Researcher: The target is a DUF721 domain-containing protein from a Chloroflexota bacterium, possibly just one domain of it. The binder is a nanobody, and its site is mostly helical.

Target sequence: MRSVGAALPKALTSLGIARRTREAQALWLWPQVVGEPVARETRALKLTGGTLLVTASSPALAHQLHLERGMLIARLNERIGVPAVREIRFRQSSA

Starting nanobody: QVQLVESGGGLVQPGGSLRLSCVASGFLSSSSTINWFRQAPGKEREFVAGVVIRDGSTYYADSVKGRFTVSRDDAKNTVYLQMNSLKPEDTGVYYCKRLDIRRGDALWGQGTQVTVSS

Predicted complex (target, then binder):
Amino acid sequence: MRSVGAALPKALTSLGIARRTREAQALWLWPQVVGEPVARETRALKLTGGTLLVTASSPALAHQLHLERGMLIARLNERIGVPAVREIRFRQSSA
Amino acid sequence: QVQLVESGGGLVQPGGSLRLSCVASGFLSSSSTINWFRQAPGKEREFVAGVVIRDGSTYYADSVKGRFTVSRDDAKNTVYLQMNSLKPEDTGVYYCKRLDIRRGDALWGQGTQVTVSS
């Protein structure tokens, strides 16, 4: 929680840096959360606005990951330490 | 230890059919997918077809849609790939692969050869 008044610009800058740091951390943690075999078949591209975008090597894998997204979100946020990820969108990688 | 075993490959003429089997020696949890891949000599493995265990959804590469069908026999812990209207370009070693999302692991079978030629 940030106070109002003249402190807001610095507080917002600090929150922006912390947010971008957690966004980078989520991408780095993806392989650790899913394990190496799944990581080889996926790629976490970006976390923006609480939505993590992930590509998968096949449509079956993308669908299965979608069905497991609640568990994946929980594991990511546990490792990050805050609820940085609110949603994951899975797409099949283009050829 | 859990294993996947493919069988049912062979030599067939163009237009023929084969049914491949993928037998899992262990439990296929609902967090698993079973995918079929194939590899022709000198080429990379490519996705052919797959099934999501949790809801039974199936997926196919464009090159096999309408010709190949994935099915399951849960009592035998087996996934099948029915291949109809086979073409020479379907030639290759066919592998089944299990990915388990919750465990974070994968298994490959040893492969079964499919050869389509006159």
């Amino acid at each position: 929680m940030r106070s109002v008044g003249a402190a807001l610009p610095k507080a917002l800058t600090s929150l922006g840096i912390a947010r971008r740091t957690r966004e980078a951390q989520a991408l780095w943690l993806w392989p650790q959360v899913v394990g190496e075999p799944v990581a080889r078949e996926t790629r976490a591209l970006k976390l923006t606005g609480g939505t993590l975008l992930v590509t998968a090597s096949s449509p079956a894998l993308a669908h299965q990951l979608h069905l497991e997204r609640g568990m994946l979100i929980a594991r990511l946020n546990e490792r990050i330490g805050v609820p940085a990820v609110r949603e994951i969108r899975f797409r099949q990688s283009s050829a | 230890q859990v294993q996947l075993v493919e069988s049912g490959g062979g030599l067939v003429q163009p237009g023929g059919s084969l049914r491949l089997s993928c037998v899992a020696s262990g439990f296929l949890s609902s967090s698993s997918t079973i995918n079929w891949f194939r590899q022709a000599p000198g080429k990379e493995r490519e996705f052919v077809a797959g099934v999501v265990i949790r809801d039974g959804s199936t997926y196919y590469a464009d090159s096999v849609k309408g010709r190949f069908t994935v099915s399951r026999d849960d009592a035998k812990n087996t996934v099948y790939l029915q291949m109809n209207s086979l073409k020479p370009e379907d030639t290759g070693v066919y592998y089944c692969k299990r990915l388990d999302i919750r465990r974070g692991d994968a298994l490959w079978g040893q492969g079964t050869q499919v050869t389509v030629s006159s």

Modeller: All structures and binding effects here are computed by a model that scores the interface, not measured. Numbering is sequential along each chain, without an antibody scheme.

The nanobody's CDR2 lies against target A60, H63 and Q64, and CDR1 also meets Q64. CDR3 covers the target's nonpolar P37, V38, L61 and L65, with salt bridges to E41 and E68. Each candidate carries substitutions in the nanobody and is compared with the parent sequence, the top-ranked design at that point.

Researcher: What does A106S do in CDR3?

Modeller: It ranks lower. Alanine rests against target P37, whereas serine only grazes it, and the backbone hydrogen bond between binder R102 and target R75 disappears. A hydroxyl probably suits the nonpolar proline ring less well than a plain methyl.

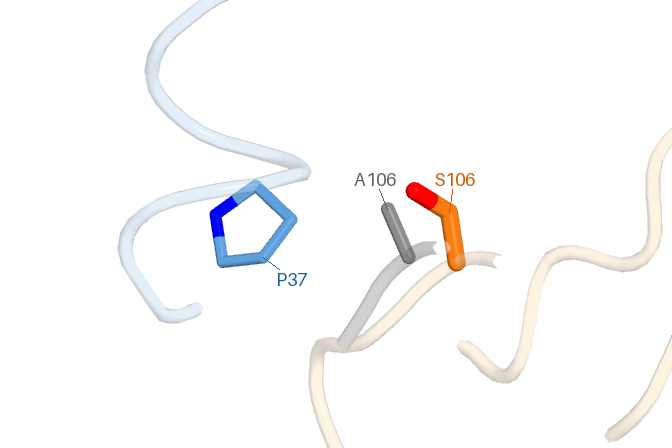
A106S beside target P37, with the old side chain gray, the new one orange and the target blue. These views use one predicted model apiece and draw its polar contacts as dashes; only those that persist from model to model count as bonds in the text.

Researcher: And S30A in CDR1?

Modeller: The ranking is about level, so the parent sequence stays. Either residue hydrogen-bonds to target Q64 through its backbone, which suggests the hydroxyl is dispensable.

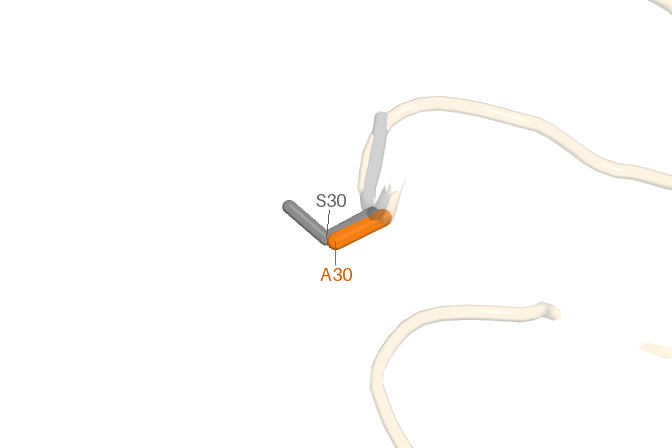
S30A, with no target residue close enough to draw.

Researcher: What about A106V?

Modeller: It is inferior by the score. Valine still meets target P37, but binder L99 loses P37, I101 loses V38, and R102 loses its bond to R75. The branched side chain may nudge CDR3 out of place.

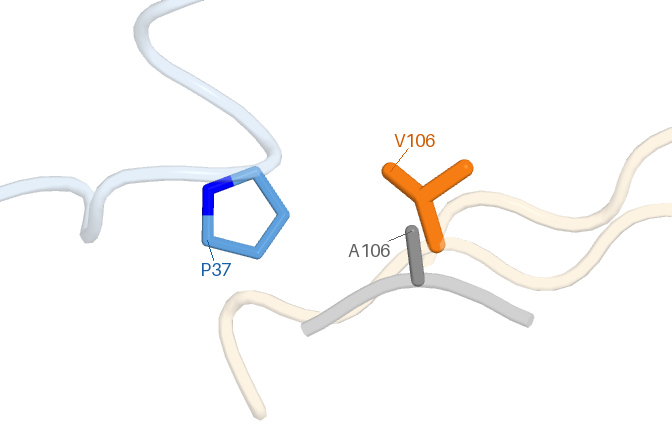
A106V next to target P37.

Researcher: How does V52L+Y59D+I101L fare?

Modeller: It ranks far lower, with no reliable placement on the target. In the parent sequence, V52 and Y59 cover target A60 and H63, while I101 sits among V38, Q64, L65 and E68. Trading a ring for a charge and reshaping two aliphatic contacts could each hurt, but their effects can't be separated.

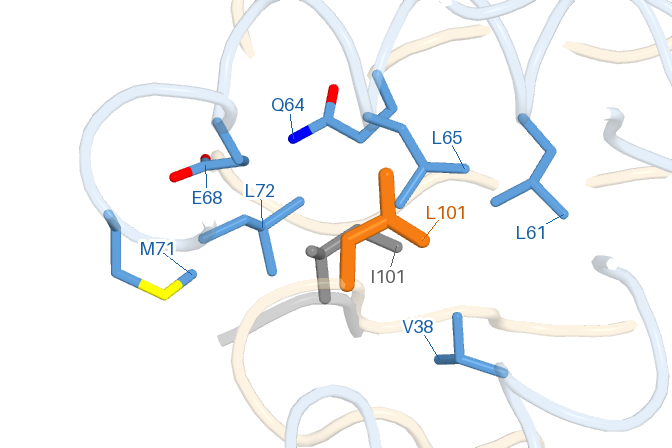
I101L laid onto the parent's pose, among target V38, Q64, L65 and E68.

Researcher: And S30R+I53Q+L99F?

Modeller: This candidate ranks higher and becomes the parent sequence. Binder F99 keeps target L61 and exchanges P37 and V38 for E41. R30 retains the backbone bond to target Q64, and Q53 brushes Q64, where isoleucine had no lasting contact.

Elsewhere, binder T33 gains target L61, N35 hydrogen-bonds to S58, and Y59 to H63, although S31 loses its bond to Q64. The ring may help seat the neighbouring loops, but the gain belongs to the three substitutions together.

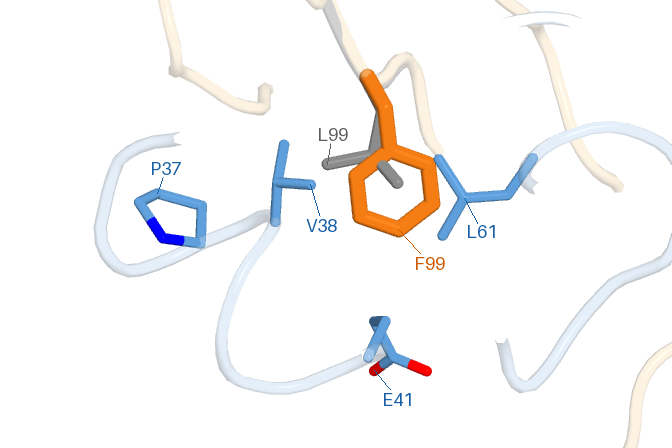
L99F near target P37, V38, E41 and L61.

Researcher: What happens with D55L+Y59W+G104A?

Modeller: It is far inferior by the score. Binder D55 and Y59 both give up hydrogen bonds to target H63, though tryptophan still covers P59, A60 and H63. L55 now leans on target L67, which binder R54 loses, and A104 settles against target V34. The new nonpolar contacts may not make up for the lost polar ones.

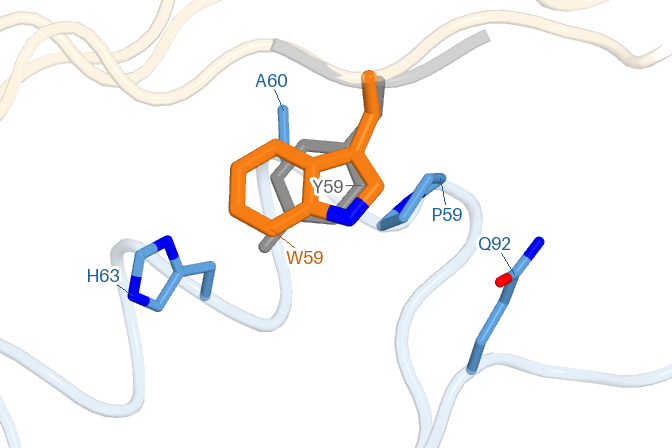
Y59W against target P59, A60 and H63.

Researcher: Does D100N in CDR3 matter?

Modeller: The ranking hardly moves, and aspartate stays. Neither residue holds a contact with the target, so this charge seems unimportant to the interface.

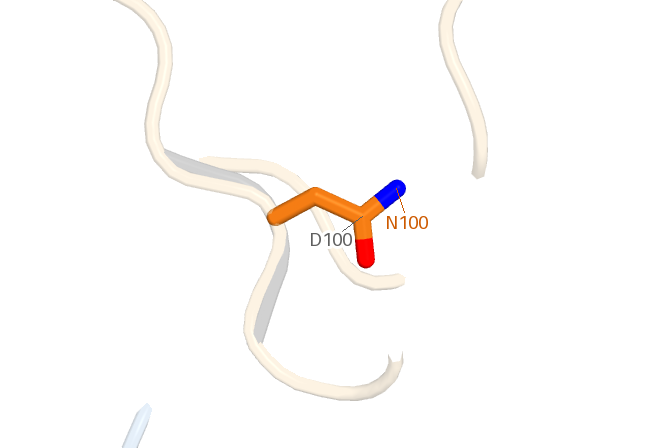
D100N, with no target residue near enough to show.

Researcher: And T33V in CDR1?

Modeller: It roughly ties with the parent sequence, which is kept. Valine has nearly threonine's shape and touches the same target residues, A60, L61 and Q64. Shape appears to count for more than the hydroxyl.

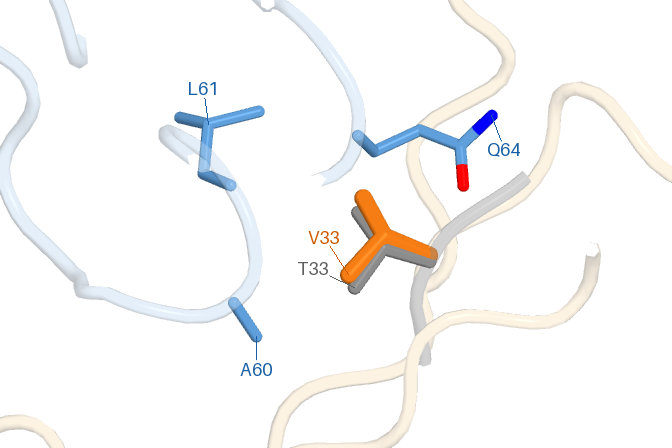
T33V beside target A60, L61 and Q64.

Researcher: What about Y59G+F99Y+I101K?

Modeller: That ranks much lower, and the model cannot dock it with confidence. Glycine removes the ring covering target P59, A60 and H63. Tyrosine adds a hydroxyl near L61, and lysine brings a charge where isoleucine met V38 and L65. Any of these could be responsible.

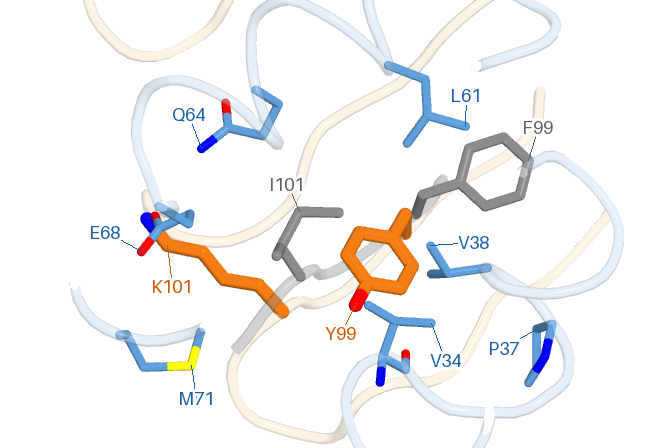
I101K and F99Y laid onto the parent's pose, near target V38, L61, Q64 and E68.

Researcher: How does F99M do alone?

Modeller: By the score, it is greatly inferior. Methionine keeps target E41 and L61 and even adds V38, but binder T33 loses L61. A rigid ring perhaps organizes this patch better than a flexible chain, despite the chain's wider reach.

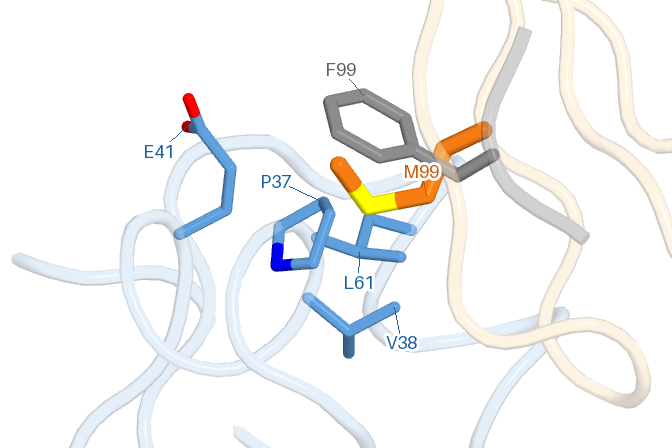
F99M among target P37, V38, E41 and L61.

Researcher: And T33Y?

Modeller: It ranks far lower. Tyrosine touches target L61 and Q64 but loses A60. Since valine is tolerated, the likely problem is a bulky ring in a space suited to a small branched residue.

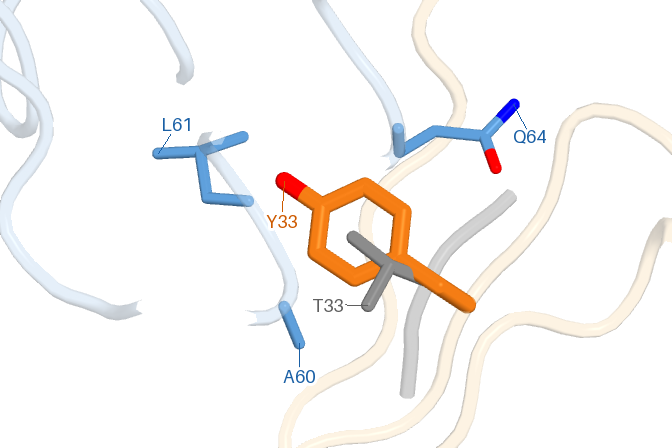
T33Y by target A60, L61 and Q64.

Researcher: What comes of Y59V+G104I+A106I?

Modeller: The candidate falls far below the parent sequence, with no dependable binding pose. Valine cannot reproduce tyrosine's hydrogen bond to target H63. Binder G104 and A106 only skim the target around P37, so two isoleucines might crowd that edge, though no single cause is isolated.

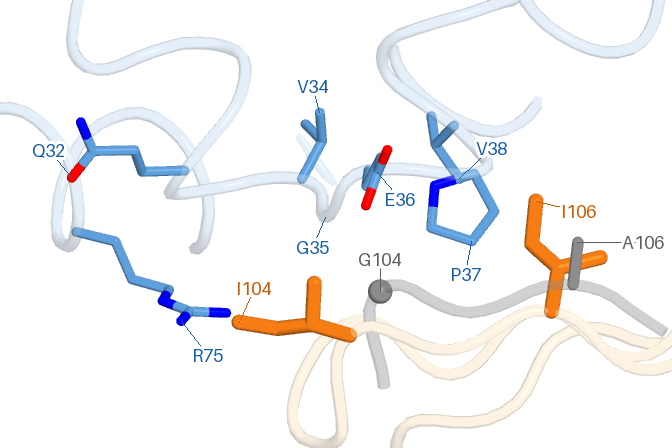
G104I and A106I near target V34, G35, E36 and P37.

Researcher: And S31Y+G104F+D105G?

Modeller: It is inferior by a wide margin. Y31 turns serine's faint contacts into a backbone bond to target Q64 and packing against E68, while F104 and G105 remain peripheral near P37. Meanwhile, binder T33 loses target L61 and R102 stops packing against E68. The added bulk may be unsettling established contacts.

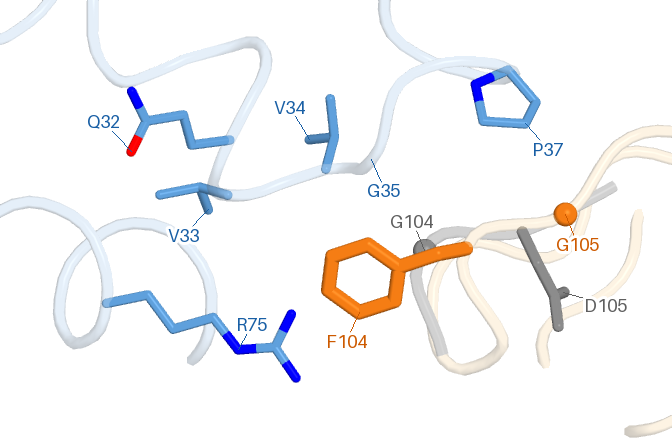
G104F and D105G near target V34, G35 and P37.

Researcher: What does R102L do in CDR3?

Modeller: It ranks lower. Arginine lies along target E68 and M71 and forms a salt bridge with E68, while leucine makes only glancing contact with M71 and R75. Both length and positive charge probably help here.

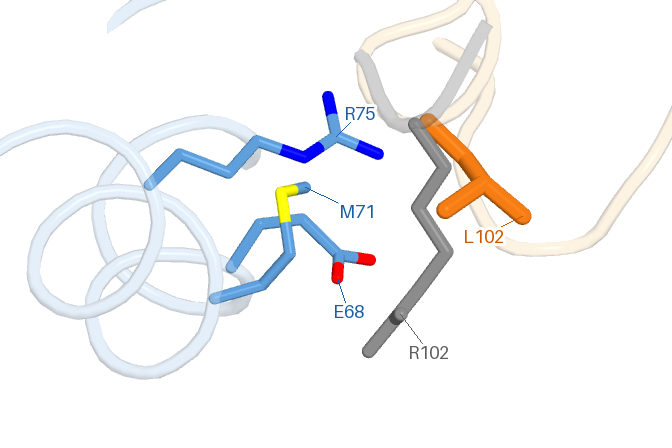
R102L near target E68, M71 and R75.

Researcher: And L28I in CDR1?

Modeller: This one is superior by the score and is carried forward as the parent sequence. Neither residue makes a persistent target contact, so the contacts don't explain the gain. An effect on the loop's shape is possible.

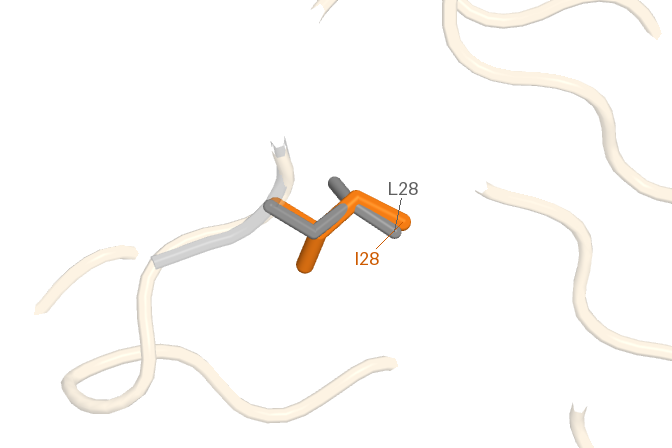
L28I, with no target residue close enough to appear.

Researcher: How about I28L+S57A+A106S?

Modeller: It ranks much lower. Binder position 28 stays clear of the target, 57 still grazes H63, and 106 still grazes P37, but framework R45 loses its salt bridge to target E41. The candidate undoes the L28I gain and repeats the unfavorable A106S, so S57A can't be judged separately.

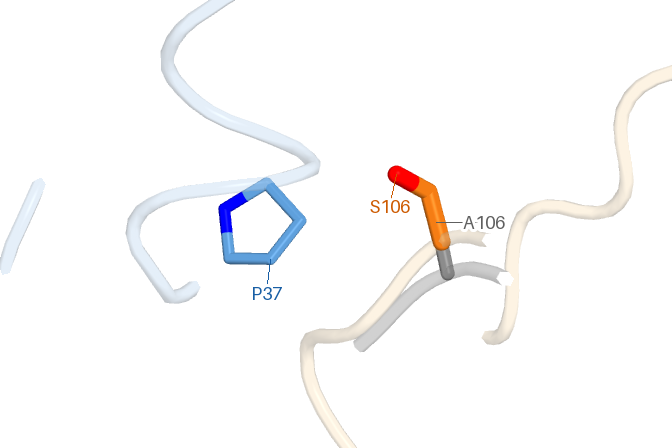
A106S alongside target P37.

Researcher: And T33S?

Modeller: It is far inferior to the parent sequence. Serine hydrogen-bonds to target Q64 but lets go of A60 and L61. Binder S31 and F99 gain backbone bonds to Q64, while R30 loses its own and R102 loses the one to target R75. Taken with valine and tyrosine, this suggests the position needs a snug branched shape, which new hydrogen bonds don't replace.

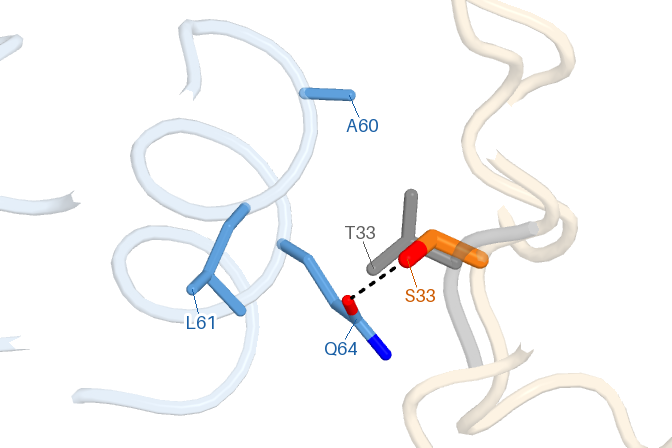
T33S near target A60, L61 and Q64.

Researcher: What about F99L+I101N+G104E?

Modeller: It ranks far lower, and its placement is unresolved. Leucine removes the ring beside target L61, asparagine puts a polar group where isoleucine met V38, L65 and L72, and glutamate brings negative charge near E36. All three are plausible liabilities.

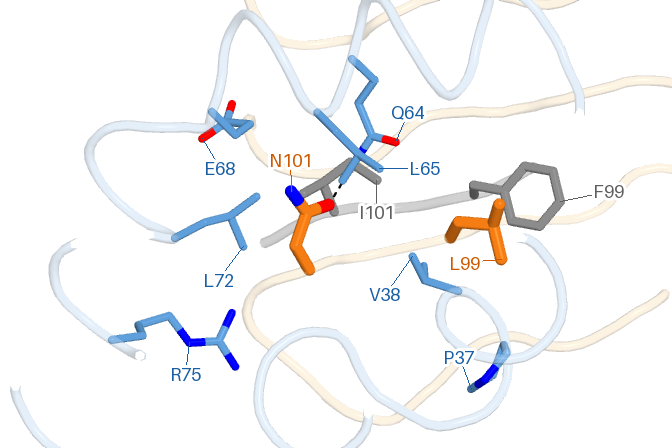
I101N and F99L laid onto the parent's pose, near target V38, Q64, L65 and L72.

Researcher: Which design comes out on top overall?

Modeller: The one carrying L28I+S30R+I53Q+L99F. It ranks far higher than the start and has a confidently predicted interface, though whether it really binds is unknown.

Final nanobody: QVQLVESGGGLVQPGGSLRLSCVASGFISRSSTINWFRQAPGKEREFVAGVVQRDGSTYYADSVKGRFTVSRDDAKNTVYLQMNSLKPEDTGVYYCKRFDIRRGDALWGQGTQVTVSS

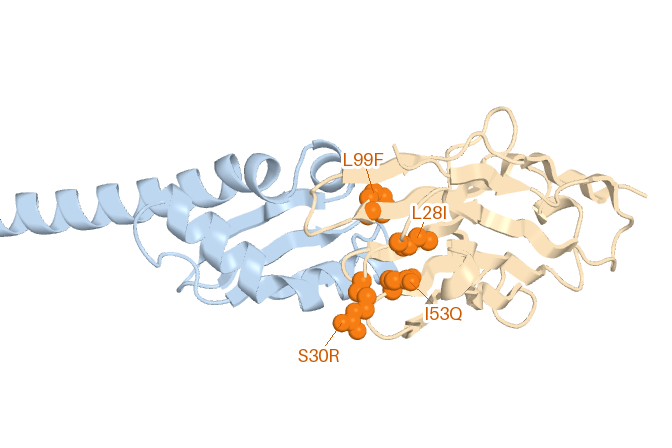
The whole final complex, with the target pale blue, the binder pale orange and side chains that differ from the start as orange spheres.

Researcher: So what does this target want from a binder?

Modeller: The predictions favor a close fit around target A60, L61 and Q64. That means a small branched residue at binder position 33, threonine or valine, and phenylalanine over methionine at 99. They also favor arginine at 102 beside target E68 and M71, alanine at 106 beside P37 and, for unclear reasons, isoleucine at 28.

Binder I101 fills the nonpolar patch at target V38, L65 and L72, while V52, D55 and Y59 surround H63, the latter two with hydrogen bonds. These positions and G104 change only in combinations, all far lower in rank, so the case for keeping each is less direct. Binder R45 and K97 pair with target E41, and F47 and N35 meet S58.

The predictions argue against shrinking or greatly enlarging position 33, losing the ring at 99 or the long charged side chain at 102 and, more tentatively, adding polar groups at 101 or bulk at 104 and 106. A new contact offers little predicted benefit when it comes at the cost of the packing around target L61.